Designing an antibody against a Kineococcus HEAT repeat protein

An arginine, with a histidine and an isoleucine for neighbours, stands out on the largely helical, acid-rich site considered here. The target is a HEAT repeat protein from Kineococcus xinjiangensis, or possibly one domain of it. All structures and binding effects below are inferred by computation, not observed.

Target sequence: MPLDCCDDHEQYRRDKVADIQGQDVIAATDALLELALNDPDRAFVEDLLVRVLEQPGAVDVRALAVTCLGHTARIHGAIGHHRVLPLLAGLRNDLDPDVACRVDDALGDIEMFAPPSSGSESG

Starting antibody Fv: VH: QVQLVQSGPEVKKPGASVKVSCKASGYTFTSHYISWVRQAPGQGLEWLGWIYPDSGGTNYAQKFQGRVTMTTDTSTSTASMELRSLRSDDTAVYYCARLFVIINRITGRIAYSWASPWGQGTLVTVSS VL: DIQMTQSPVSLSASVGDRVTITCRASQSVYKFVNWYQQKPGRAPKLLIYYASILQTGGPSRFSGRGSETEFSLTISSLQPEDFATYYCQQSGNLPYTFGQGTKLEIK

Antibody residues are marked HC (heavy chain) or LC (light chain) and numbered sequentially along each chain; unmarked residues are the target's. Each candidate makes one change to the parent sequence, the best design so far, and is compared with it.

What happens with HC T28->D, in CDR-H1? Prediction: the candidate binds far more weakly. The threonine rests against Y12 and hydrogen-bonds to E34, whereas with aspartate no reliable bound arrangement emerges. A carboxylate beside E34 would probably replace a hydrogen bond with repulsion.

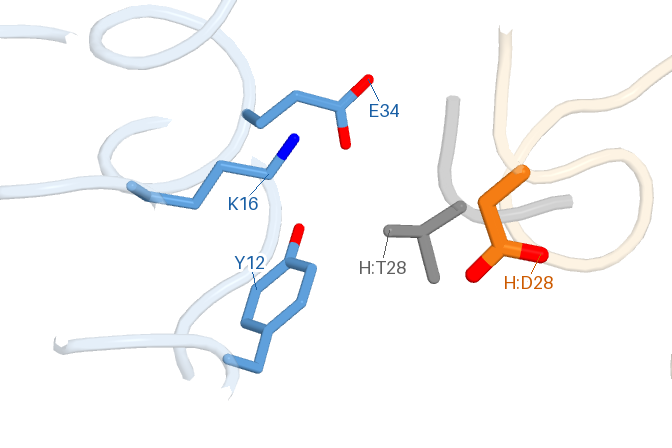
HC T28->D near Y12, K16 and E34, with the old side chain gray, the new one orange and target residues blue. In every panel, a dashed line is a polar contact in that particular model; the text goes by what most predictions agree on, which may be fewer bonds.

How does LC Y50->D, in CDR-L2, fare? Prediction: the modelled interaction gets stronger. The tyrosine lies against H71 and D109 and hydrogen-bonds to the latter; the aspartate instead forms a salt bridge with R74. Elsewhere, HC N104 gains a hydrogen bond to the R74 backbone and LC Y30 reaches M112. These gains seem to outweigh having like charges close together, LC D50 near D109 and LC K31 near R74. The change enters the parent sequence.

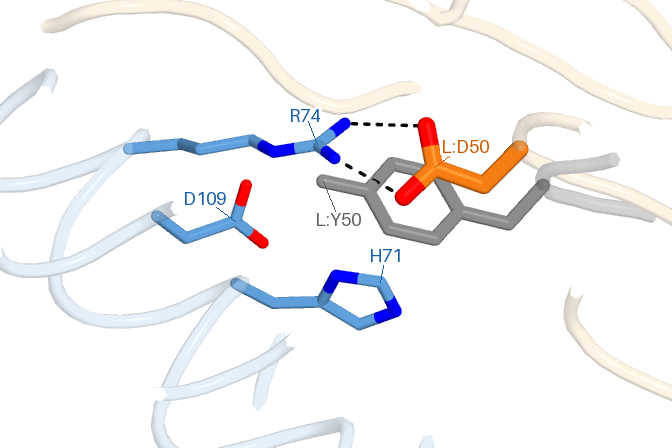
LC Y50->D with H71, R74 and D109.

What does HC F100->G do in CDR-H3? Prediction: affinity falls. The phenylalanine covers L33 and L37, while glycine makes no lasting contact. HC I102 picks up L37 and LC K31 bonds to the D105 backbone, but CDR-H1 loses hydrogen bonds to E34 and N38. The ring may both bury the leucines and steady the neighbouring loop.

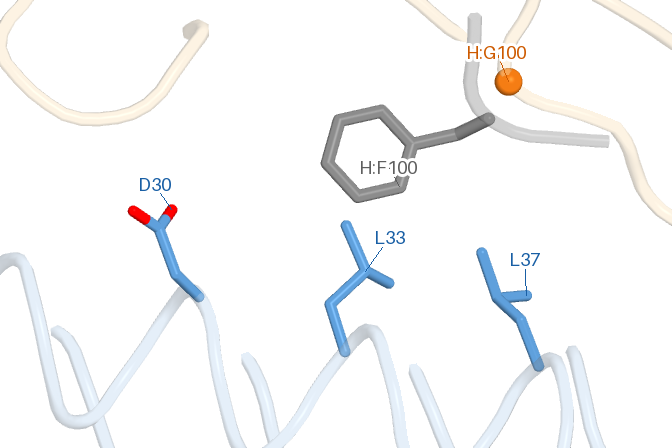
HC F100->G with D30, L33 and L37.

What about reversing a charge in CDR-H2, with HC D54->K? Prediction: the candidate binds more tightly. The aspartate has no stable partner, the lysine only grazes M1, and the HC N104 hydrogen bond to R74 disappears. Contacts do not explain the gain, though a positive charge may better suit this acidic target. The lysine is carried forward.

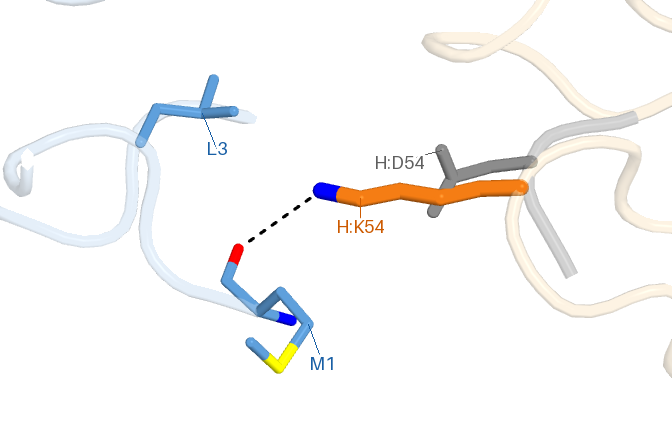
HC D54->K with M1 and L3.

How does LC K31->R, in CDR-L1, compare? Prediction: the change is neutral. In the parent sequence, the lysine forms a salt bridge with D109 while sitting near the positive R74. Arginine keeps both relationships and also engages D105 through packing, a salt bridge and a backbone hydrogen bond. Either positive side chain appears to serve, and the lysine stays.

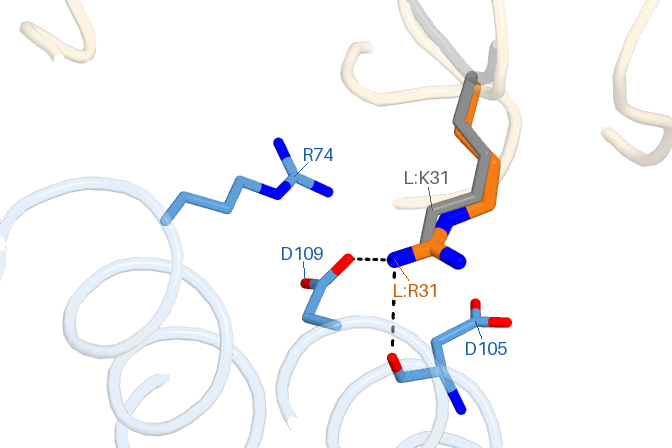
LC K31->R with R74, D105 and D109.

What follows from HC I103->V, in CDR-H3? Prediction: the modelled interaction gets weaker. Both side chains merely brush I75, so the local contacts offer little explanation. Across the interface, LC I53 loses its packing against R102, which may reflect a small shift of the whole antibody.

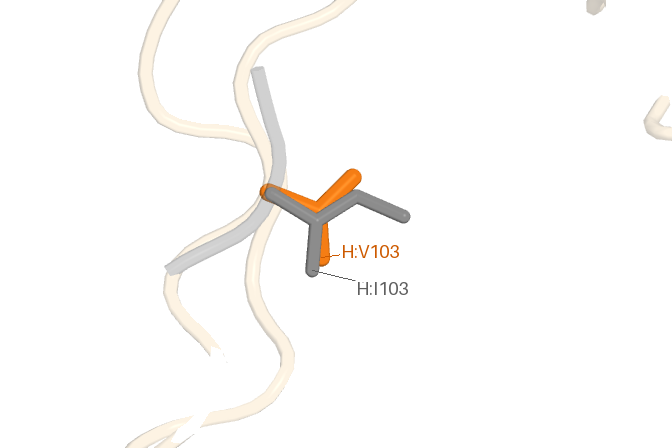
HC I103->V, with no target residue near enough to draw.

And the same substitution one position earlier, HC I102->V? Prediction: affinity falls sharply. Isoleucine packs against H71 and R74, whereas valine rests on I75. HC Y112 moves in on H71 and R74, hydrogen-bonding to the histidine, and LC I53 leaves R102. The longer side chain apparently fills this spot in a way the rearrangement cannot replace.

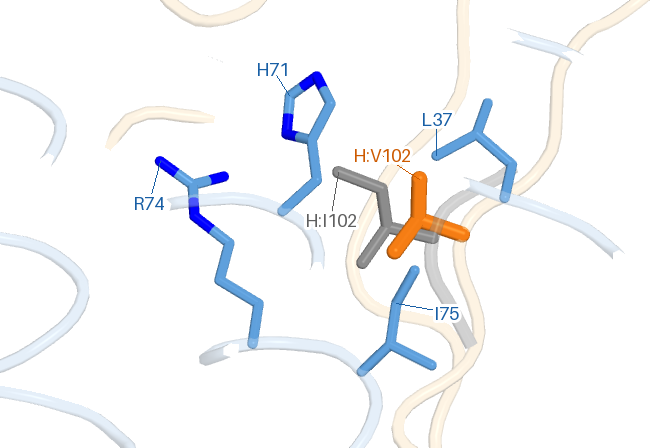
HC I102->V with L37, H71, R74 and I75.

What is the effect of LC T56->S, in CDR-L2? Prediction: the change is deleterious. Threonine nestles against I26, T29 and D60 and hydrogen-bonds to T29. Serine only skims T29 and D60, and the LC I53 contact with R102 goes too. Since both residues carry a hydroxyl, threonine's methyl group probably supplies the packing that holds it in place.

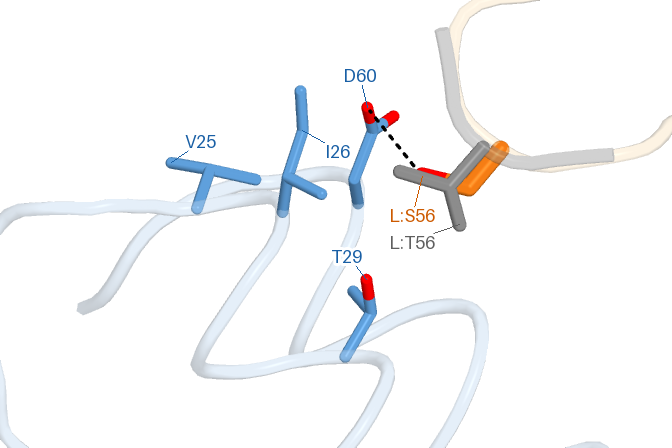
LC T56->S with V25, I26, T29 and D60.

What does the model make of LC K31->N? Prediction: the complex is strongly destabilized. The lysine pairs with D109, but the asparagine candidate cannot be placed on the target with confidence. Given that arginine is tolerated, a long, positive side chain seems to be needed here, even with R74 close by.

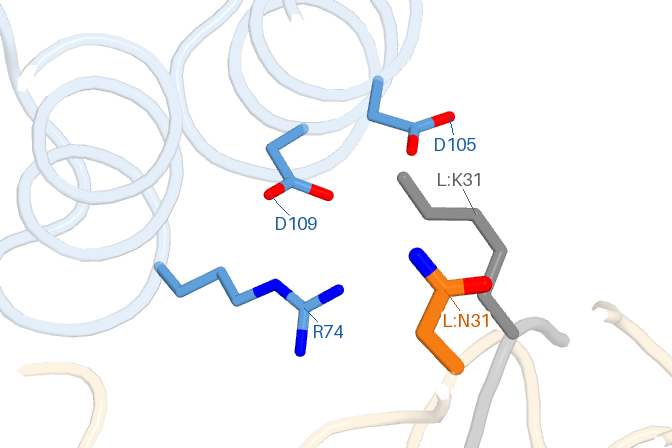
LC K31->N with R74, D105 and D109.

How does HC I103->M turn out? Prediction: affinity is essentially unchanged. Methionine, like isoleucine, makes only glancing contact with I75. It is tolerated where the smaller valine is not, so bulk may matter, although the contacts do not show why. The isoleucine remains.

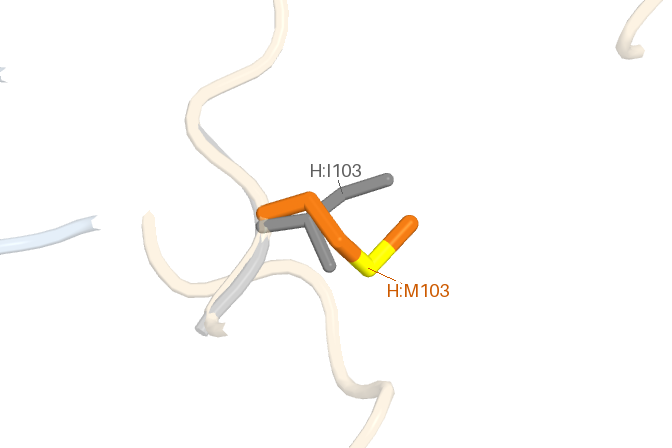
HC I103->M, with no target residue within drawing range.

What comes of LC Y30->N, in CDR-L1? Prediction: the candidate binds more weakly. Tyrosine hydrogen-bonds to D109 and lays its ring against M112 and F113. Asparagine retains just a faint touch on M112, and LC I53 again loses R102. A short polar side chain probably cannot both cover the hydrophobic pair and reach the acid.

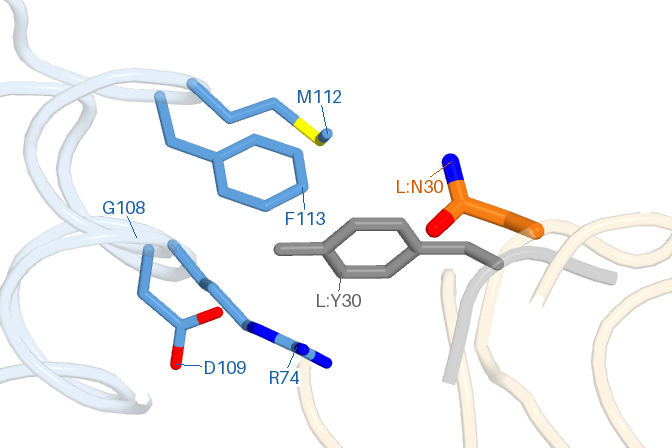
LC Y30->N with R74, G108, D109, M112 and F113.

Where does LC D50->A lead? Prediction: the modelled interaction gets much weaker. Alanine removes the like-charge approach to D109 along with the salt bridge to R74, and no dependable binding geometry is found. This position seems to need a real partner on the target: tyrosine offers packing and a hydrogen bond, aspartate an ion pair, and alanine little of either.

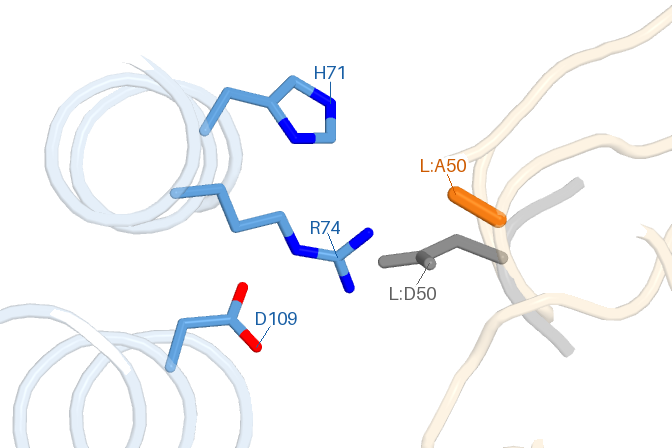
LC D50->A with H71, R74 and D109.

What happens at HC N104->I, in CDR-H3? Prediction: the change is neutral. Asparagine by now only grazes R74 and I75, and isoleucine does the same, while LC K31 adds a salt bridge to D105. With so little contact, polarity here seems to matter little. The parent sequence keeps its asparagine.

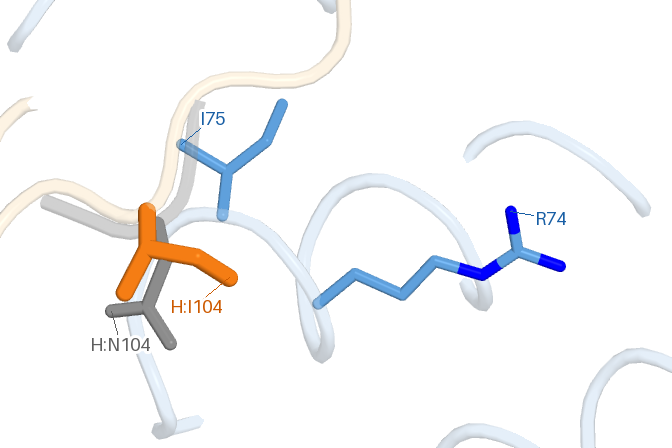
HC N104->I with R74 and I75.

How about HC A111->T, further along CDR-H3? Prediction: the change is beneficial. Neither residue touches the target consistently, so the contacts give no reason. Threonine's branched side chain might help set the shape of the loop, but that is conjecture. It joins the parent sequence.

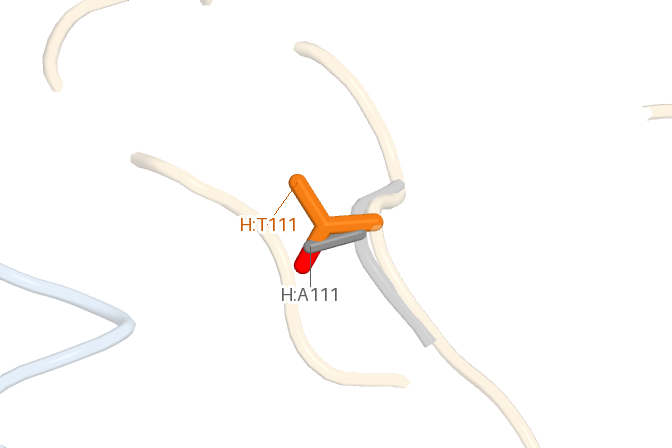
HC A111->T, with no target residue close enough to show.

What does HC I102->V do in this updated parent sequence? Prediction: affinity falls. Isoleucine again packs against H71 and R74, while valine this time contacts R74 and I75. The penalty is smaller than before, but valine misses H71 in both backgrounds, suggesting that reach to the histidine matters.

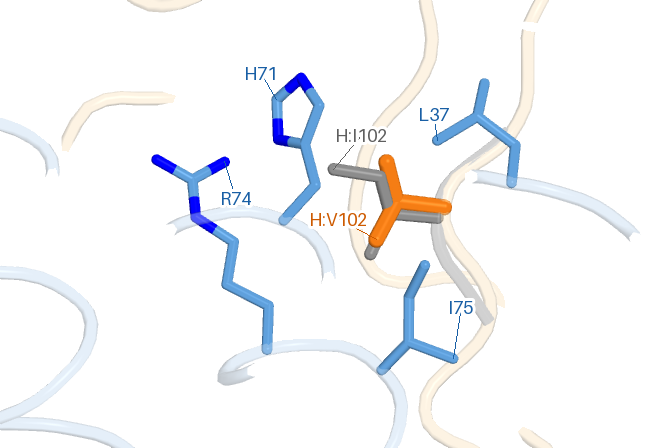
HC I102->V in the updated parent sequence, with L37, H71, R74 and I75.

What results from HC V101->I, also in CDR-H3? Prediction: the complex is destabilized. Both residues have only marginal contact with L37. HC K54 and LC K31 even gain hydrogen bonds to the backbones of P2 and D105, respectively, so the contacts leave the loss unexplained. The extra bulk may fit poorly within the loop.

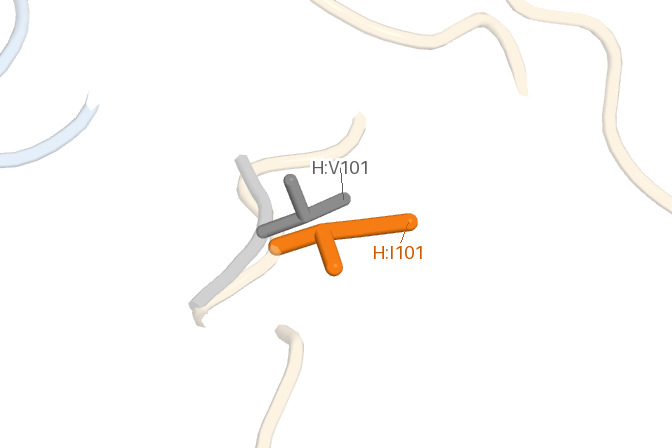
HC V101->I, with no target residue near enough to appear.

How does HC F100->S fare? Prediction: the candidate binds much more weakly. Serine gives up the ring's packing on L33 and L37, scarcely reaching the latter. HC T28 also loses its hydrogen bonds to K16 and E34, and HC R98 its salt bridge to D30. As with glycine, uncovering the leucines seems to loosen nearby polar contacts, and a hydroxyl may be especially unwelcome on this greasy patch.

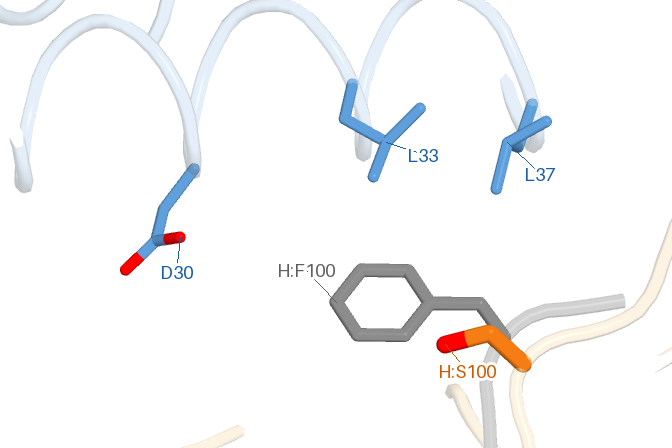
HC F100->S with D30, L33 and L37.

The best design overall carries LC Y50->D, HC D54->K and HC A111->T. It is predicted to bind far more tightly than the starting antibody, with a confidently modelled interface.

Final sequence: VH: QVQLVQSGPEVKKPGASVKVSCKASGYTFTSHYISWVRQAPGQGLEWLGWIYPKSGGTNYAQKFQGRVTMTTDTSTSTASMELRSLRSDDTAVYYCARLFVIINRITGRITYSWASPWGQGTLVTVSS VL: DIQMTQSPVSLSASVGDRVTITCRASQSVYKFVNWYQQKPGRAPKLLIYDASILQTGGPSRFSGRGSETEFSLTISSLQPEDFATYYCQQSGNLPYTFGQGTKLEIK

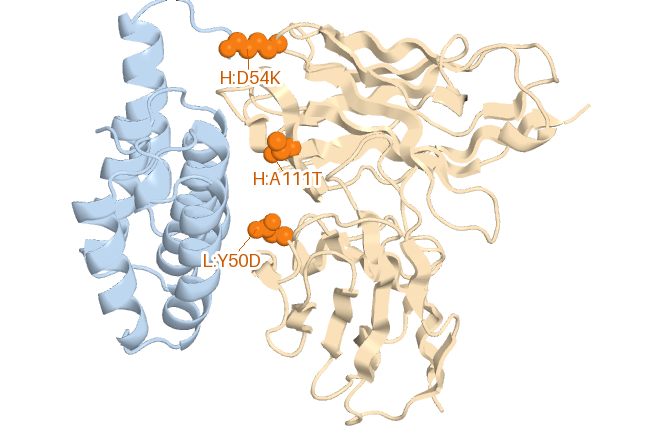
The final complex, with the target pale blue, the antibody pale orange and side chains that differ from the start as orange spheres.

What does this target want from a binder? Around R74, the predictions favor an acid at LC 50 to pair with the arginine, lysine or arginine at LC 31 to meet D109, and isoleucine at HC 102 to reach H71. They favor aromatic rings on the hydrophobic patches, HC F100 over L33 and L37 and LC Y30 over M112 and F113, and threonines at the edges, HC T28 by E34 and LC T56 by T29. HC S31, HC R98, HC R105, HC W114, LC S52 and LC I53 also carry the modelled interface, though no candidate varies them. HC K54 and HC T111 are favored despite having little or no contact.

The predictions argue against an acid facing E34, against removing the charge at LC 31, against alanine at LC 50, and against shrinking the side chains that pack on the target. Within CDR-H3, they also disfavor trimming HC I103 to valine or enlarging HC V101 to isoleucine, even though both positions lie at the fringe of the interface.